# Substitutions in a minibinder against a DUF6388 family protein

The target is a DUF6388 family protein from Robbsia, and the sequence used here may be just one domain of it.

Target sequence: MSPEQLAEATRRFLEKNPKIANRIDMAAISDARQHDVSEDETRRFHIERAIGQQARMFNLDPYRYLLRLGVDDPAERERLSDAYDREAAQELGMTLEEYRKPTAAH

The site is mostly helical. One part runs from target Asp31 and His35, through a loop carrying Asp36, Val37 and Ser38, to a helix presenting Phe45, His46, Arg49 and Arg56. The other includes the loop from Asn59 to Asp61 and, later in the chain, Ala88, Glu91, Leu92 and Pro102.

The starting design is a 91-residue minibinder: MSEEREELRRSYIFRFYLLLRDVEEFLDELENAEENDEGEQIIKELEEIRRMIRDIIKRLRRGDEEALEESERILKRLEILFYALYLRAKQ

The predicted pose of the binder on its target:
Amino acid sequence: MSPEQLAEATRRFLEKNPKIANRIDMAAISDARQHDVSEDETRRFHIERAIGQQARMFNLDPYRYLLRLGVDDPAERERLSDAYDREAAQELGMTLEEYRKPTAAH
Amino acid sequence: MSEEREELRRSYIFRFYLLLRDVEEFLDELENAEENDEGEQIIKELEEIRRMIRDIIKRLRRGDEEALEESERILKRLEILFYALYLRAKQ
Repeated sequence: MSPEQLAEATRRFLEKNPKIANRIDMAAISDARQHDVSEDETRRFHIERAIGQQARMFNLDPYRYLLRLGVDDPAERERLSDAYDREAAQELGMTLEEYRKPTAAH
Repeated sequence: MSEEREELRRSYIFRFYLLLRDVEEFLDELENAEENDEGEQIIKELEEIRRMIRDIIKRLRRGDEEALEESERILKRLEILFYALYLRAKQ
């Protein structure tokens, strides 16, 4: 997923979920003070967490959720999903088959 | 100079803290529900993730430079594992 595609997916997520976006902004201010991290970074990390929470509601990993928002071409989404699964399996020290078997309902 | 690394360290501690909250919330959900053999195994794996997150946060707070350099890789690995477990539990 390109940086431009990710940025567009993130923008669409916030646009479609204005109540979540407002909660993120409020949490970012509070957590920036508490953890001595910049408000901009704190906001970015809360956005990532919120995307993950929303993905879980759709029984998707966060990457597949973001693909639906930022990549219009179904063939490109499938190619990128396949590449992600291969990378994720490698990161966990699994074969692709092992990785996909536990998450077959995706 | 060291201010930039100190900011990076605080940022990783915060990112691990957010993941820890997700892991602990899911653990609480599973431990309050009726458990079967599959659920017990998922709980054990989540408890290991929780332990690993607590450990790396402690190392980062102590200024462990190895922990700081490994933080991005460890965070990525644990996030992937967490979502795999979450989705498996929803089966």

Its helix 1 lies along the target from Asp36 to Arg49, while its helix 3 reaches from Arg56 across to Leu92. All structures here are predicted, and every binding outcome is computed from them rather than measured. Each design is made from, and compared with, the best one so far, called the incumbent.

1. R21I/L81N is likely, relative to the incumbent, neutral for binding the target. In helix 1, binder Arg21 rests against target Arg49, putting like charges close together. Isoleucine removes that repulsion but hardly reaches Arg49. In helix 3, Asn81 still lies against target Leu92 as the leucine did, and the binder's terminal Gln91 picks up target Thr103. The substitutions may each matter little or may offset one another. The starting design remains the incumbent.

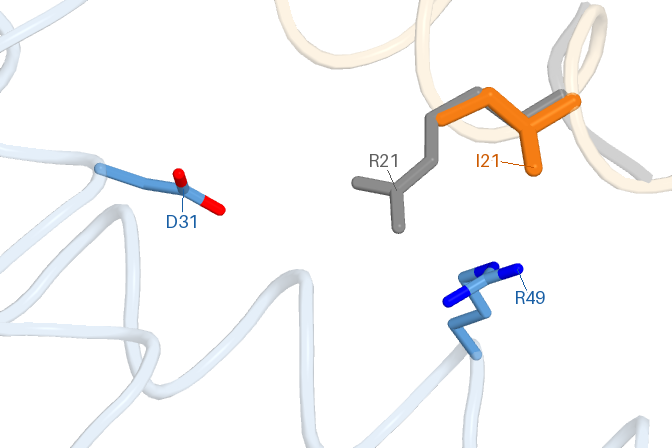
R21I near target Asp31 and Arg49, with the old side chain in gray, the new one in orange and target residues in blue. Here and below, any dashes link polar atoms that lie close in one sampled model; some don't hold up in repeat predictions, and the text doesn't count them.

2. K76Y seems, in the prediction, to leave affinity intact. Binder Lys76 in helix 3 forms a salt bridge with target Glu87. Tyrosine hydrogen-bonds to that glutamate instead and leans on target Glu91. This looks like an even exchange, and the incumbent keeps its lysine.

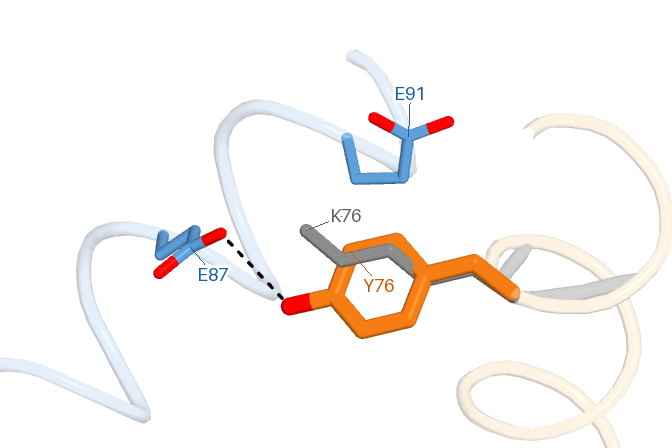
K76Y with target Glu87 and Glu91.

3. The R15M/R21D variant's predicted affinity for the target decreases sharply. Binder Met15 covers target Phe45 as the arginine did. Asp21 might be expected to pair with target Arg49, but the short side chain only grazes it. Meanwhile binder Asp22 loses its packing against Arg49, Glu25 loses its salt bridge to it, and Tyr17 leaves target His35. A new hydrogen bond from binder Glu7 to the target Ser38 backbone does not compensate. The weakened hold on Arg49 is a plausible cause, though neither substitution can be blamed individually. Both are dropped.

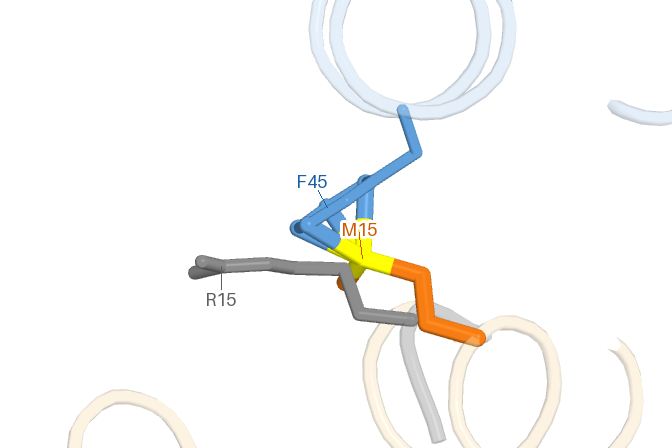
R15M with target Phe45.

4. Checked Y83D/Y86F in silico; it looks like a wash. Binder Tyr83 in helix 3 lies against target Gly52, Arg56 and Pro62 and hydrogen-bonds to Arg56. Aspartate retains only the Pro62 contact and, despite its charge, forms no salt bridge with Arg56. Binder Phe86 rests on Arg56 just as the tyrosine did. The pair leaves the separate effects unresolved, and the incumbent is unchanged.

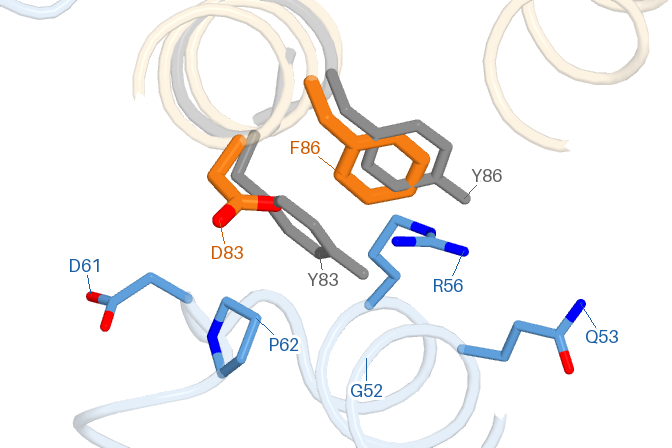
Y83D/Y86F with target Gly52, Gln53, Arg56, Asp61 and Pro62.

5. Tried F14W; binding to the target drops, per model. Binder Phe14 in helix 1 sits among target Asp31, His35, Thr42, Phe45 and His46. Tryptophan is larger, yet it loses Thr42 and His46. Further along the helix, the Tyr17 contact with target His35 disappears, as do the Asp22 packing and Glu25 salt bridge at target Arg49. The indole is probably too bulky for this recess and disturbs how the helix sits. Phe14 stays.

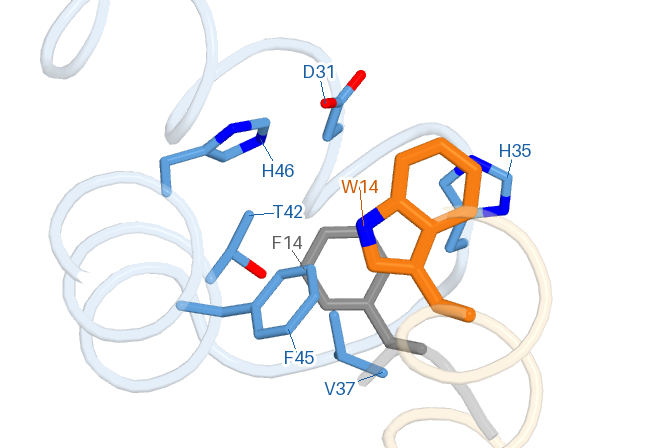
F14W among target Asp31, His35, Val37, Thr42, Phe45 and His46.

6. K76H is predicted to be neutral for binding relative to the incumbent. Binder His76 gives up the salt bridge with target Glu87 and simply rests against target Glu91. Since tyrosine is also tolerated here, that salt bridge appears to contribute little, as is common for charge pairs exposed to water. The substitution is not carried forward.

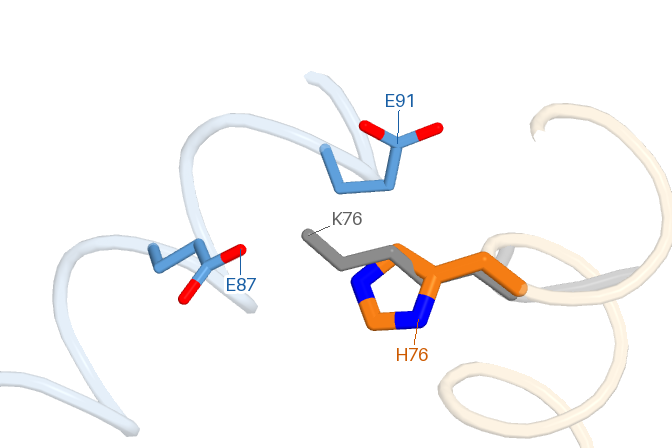
K76H with target Glu87 and Glu91.

7. R10V/E25Q seems to diminish computed affinity severely. Binder Arg10, early in helix 1, holds target Asp36 by a salt bridge, a backbone hydrogen bond and packing. Valine is short and nonpolar, and only brushes that loop. Binder Gln25 has no stable contact to replace the glutamate's salt bridge with target Arg49. Binder Phe14 trades target His46 for Val37, and target Arg56 loses its salt bridge with Asp22 and its hydrogen bond with Tyr83. Removing charge pairs at both ends of the helix's contact face probably loosens it throughout. Neither substitution is kept.

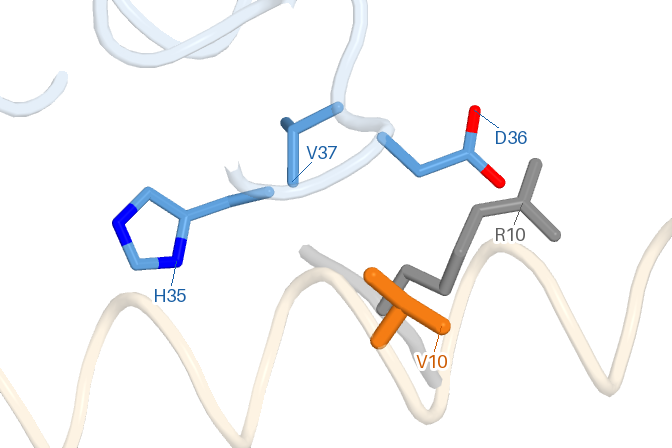
R10V with target His35, Asp36 and Val37.

8. Predicted affinity falls steeply for the D22W variant. Binder Asp22 in helix 1 forms salt bridges with both target Arg49 and Arg56. Tryptophan lies against target Glu48, Arg49 and Gly52 but offers no negative charge, and the binder shifts on the target. In the new position, binder Phe14 meets target Glu41, Arg21 pairs with target Asp31 and Phe26 reaches target Arg56, while Arg10 lets go of target Asp36. A small acid seems to suit this place between arginines far better than a large ring. The incumbent stands.

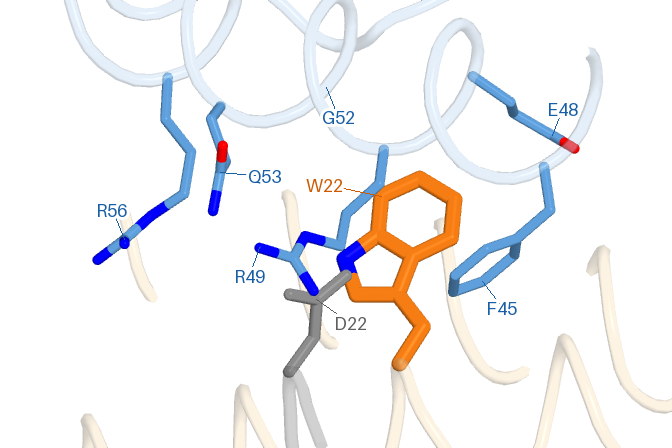
D22W with target Phe45, Glu48, Arg49, Gly52, Gln53 and Arg56.

9. Q91L, checked in silico, looks like an even trade. Gln91, the binder's last residue, has no persistent contact with the target, whereas leucine settles against target Pro102. A hydrophobic contact on a chain end that is probably mobile appears to be worth little. Gln91 is retained.

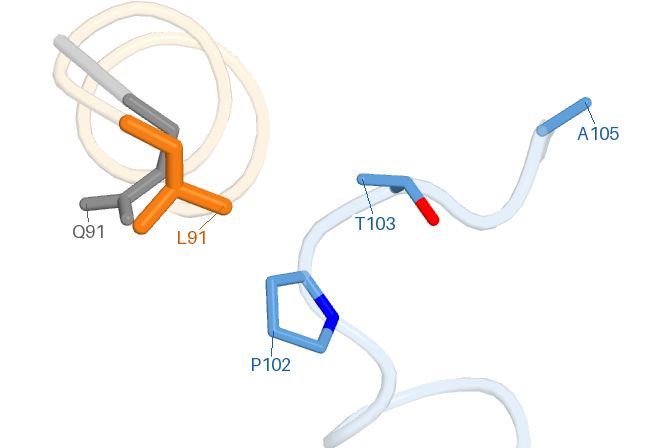
Q91L with target Pro102, Thr103 and Ala105.

10. Tried R10Q; modelled binding to the target drops. Glutamine can still donate hydrogen bonds, but it is shorter than arginine and uncharged. It loses the hold on target Asp36 and makes only glancing contact with target His35 and Val37. This single substitution shows that binder Arg10 matters in its own right, probably through its reach and charge. It also suggests that R10V accounts for some of the loss in design 7. Arg10 stays.

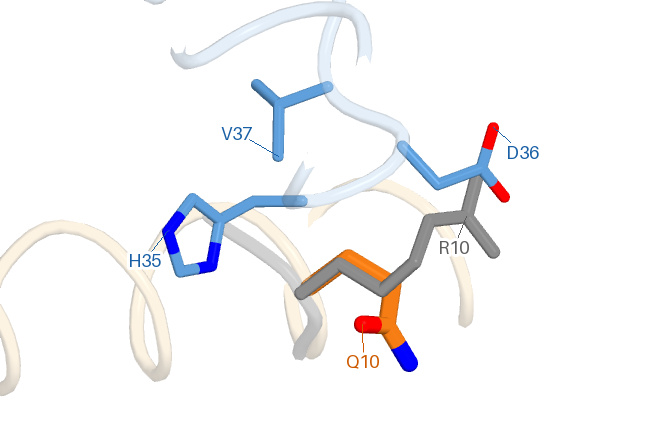
R10Q with target His35, Asp36 and Val37.

11. Y86F is likely, relative to the incumbent, beneficial for binding the target. The binder's ring in helix 3 lies against target Arg56 with or without its hydroxyl. Binder Asp22 now also packs against Arg56, while Tyr83 loses its hydrogen bond to it. These small shifts do not clearly explain the gain, although the hydroxyl has no evident partner on the target. Because the same substitution is neutral when paired with Y83D in design 4, losing Tyr83 probably cancels the benefit there. The Y86F variant becomes the incumbent.

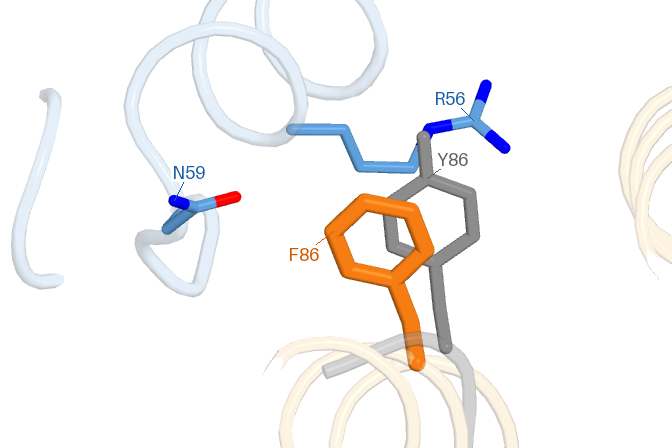
Y86F with target Arg56 and Asn59.

12. F14I/R21A seems to enhance affinity in the model. Binder Ile14 keeps target His35 and Phe45 and adds Val37, giving up Asp31, Thr42 and His46. Binder Ala21 scarcely reaches target Arg49, so the like-charge contact is gone. Binder Leu18 now meets target His46, and Glu7 and Arg10 gain hydrogen bonds to the backbone of target Ser38 and His35 respectively, although Tyr17 leaves His35. Smaller side chains may let helix 1 settle more closely against the loop, but the credit cannot be divided between them. Both join Y86F in the new incumbent.

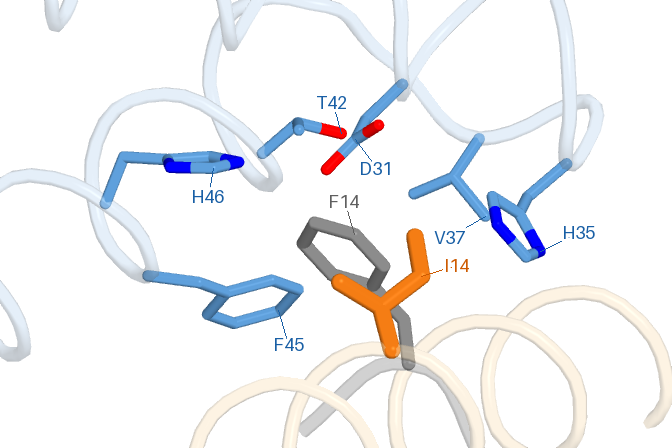
F14I among target Asp31, His35, Val37, Thr42, Phe45 and His46.

13. The L18T variant's computed affinity for the target decreases greatly. Binder Leu18, in the middle of helix 1, spans target Phe45, His46 and Arg49. Threonine no longer reaches His46, and binder Asp22 stops packing against Arg49. A shorter, polar side chain probably leaves this central patch poorly filled, and its branching near the backbone is also less suited to a helix. Leu18 stays.

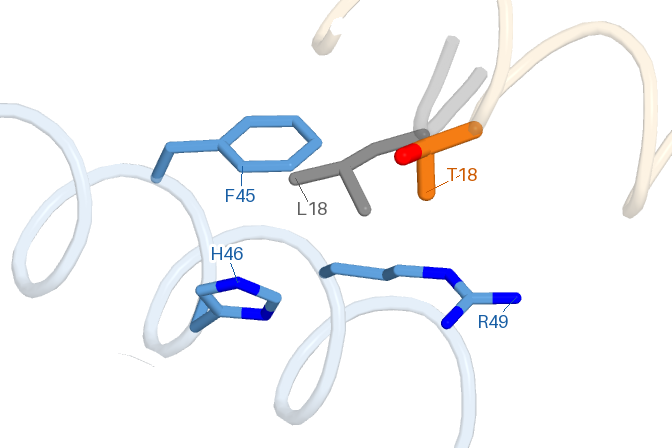
L18T with target Phe45, His46 and Arg49.

14. Checked I80T in silico; it looks like no real change. Binder Ile80 in helix 3 contacts target Ala88, Glu91 and Leu92, and threonine retains Ala88 and Leu92. Threonine is tolerated here where it is costly at position 18, which suggests that this patch carries less of the interface. The incumbent keeps Ile80.

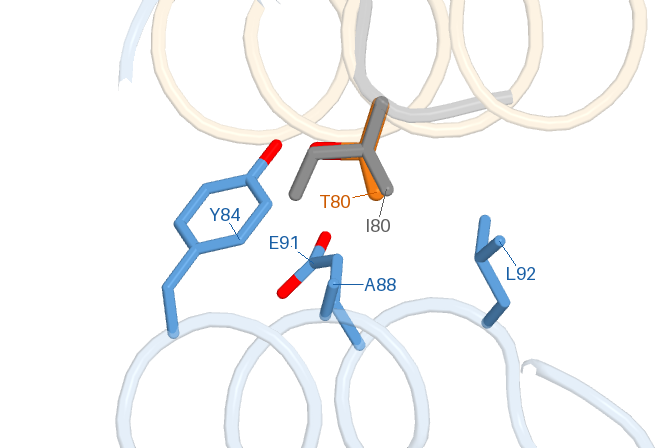
I80T with target Tyr84, Ala88, Glu91 and Leu92.

15. Tried I80T/A84Y; binding to the target holds steady, per model. This time binder Thr80 keeps all of the isoleucine's partners. Binder Ala84 only skims target Tyr99, whereas tyrosine spreads over target Leu92, Met94 and Tyr99. Binder Arg88 gains a hydrogen bond to the target Lys101 backbone, and Gln91 loses a contact with target Pro102. I80T alone is neutral, so the added aromatic surface appears to bring no net benefit. The pair is set aside.

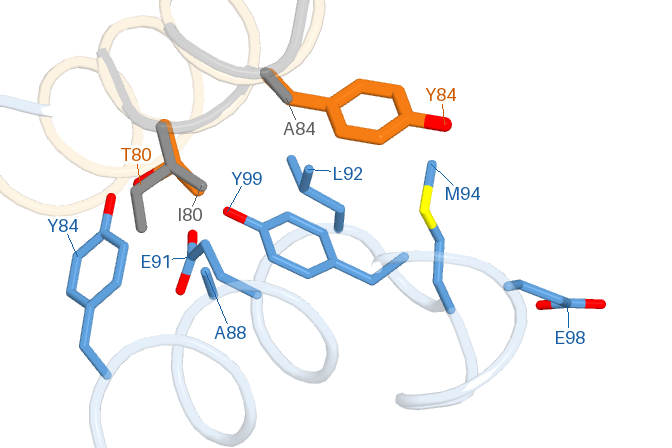
I80T/A84Y with target Tyr84, Ala88, Glu91, Leu92, Met94, Glu98 and Tyr99.

16. E79K is expected to be neutral for binding compared with the incumbent. Binder Glu79 in helix 3 has no lasting contact with the target, and reversing its charge creates a salt bridge with target Glu48. As at position 76, a charge pair that is probably exposed seems to count for little. Glu79 is retained.

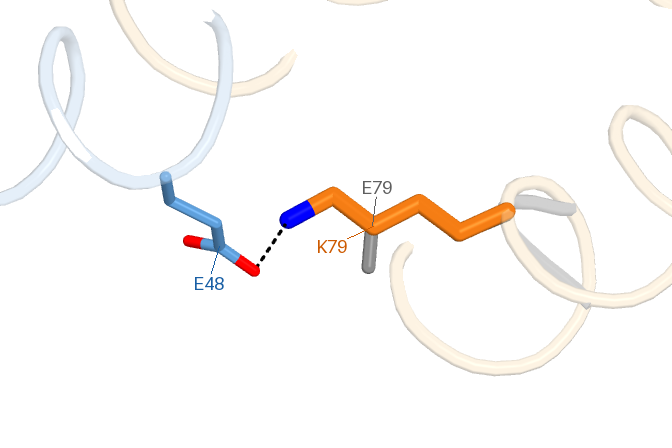
E79K with target Glu48.

17. R77Y seems to leave predicted affinity intact. In the incumbent, binder Arg77 in helix 3 rests on target Glu91. Tyrosine keeps that contact and adds target Leu92. As in design 15, extra aromatic packing on this part of the target earns no apparent gain, and the incumbent is unchanged.

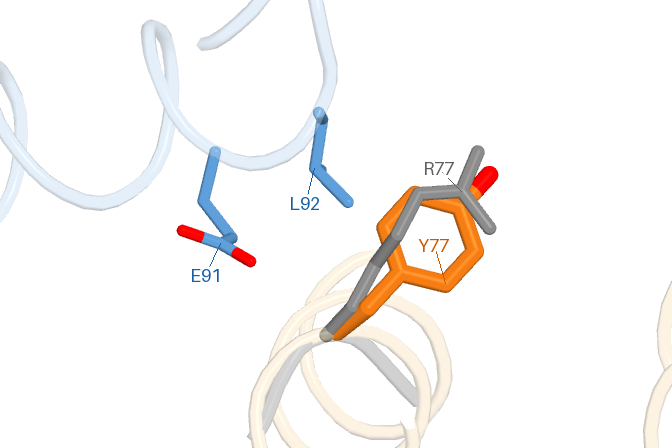
R77Y with target Glu91 and Leu92.

The best design overall is design 12, which carries F14I/R21A/Y86F: MSEEREELRRSYIIRFYLLLADVEEFLDELENAEENDEGEQIIKELEEIRRMIRDIIKRLRRGDEEALEESERILKRLEILFYALFLRAKQ

It is predicted to bind better than the starting design, and its interface is modelled with confidence.

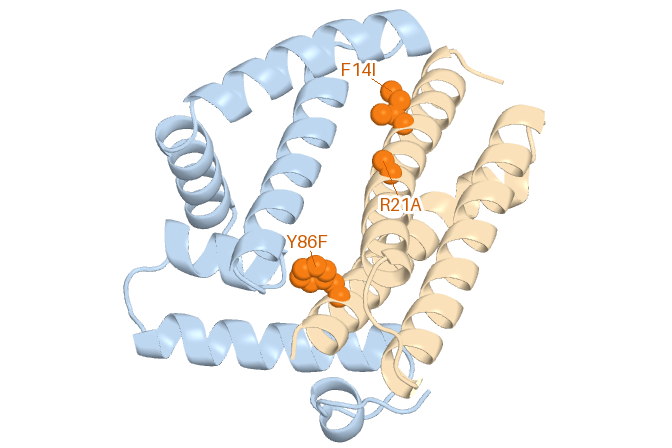
The whole final complex, with the target in pale blue, the binder in pale orange and the side chains that differ from the start as orange spheres.

The predictions favor a binder whose helix 1 carries the interface through matched charges and well-fitted hydrophobic side chains. They favor arginine at binder position 10 for target Asp36 and the neighboring backbone, leucine at 18 over target Phe45, His46 and Arg49, and aspartate at 22 between target Arg49 and Arg56. Glu25 also pairs with Arg49 and looks worth keeping, though it is never changed alone. Isoleucine at 14 and alanine at 21 are favored as a pair. In helix 3, the preference is for aromatic rings against target Arg56, with phenylalanine at 86 and, on less direct evidence, tyrosine at 83.

The predictions disfavor tryptophan at 14 or 22, a shorter uncharged residue at 10, threonine at 18, and the R15M/R21D combination. Binder positions 76, 77, 79, 80, 84 and 91 tolerate the substitutions tried, but extra contacts there bring no predicted gain, and are not worth pursuing at the expense of the hold on target Asp36, Arg49 and Arg56.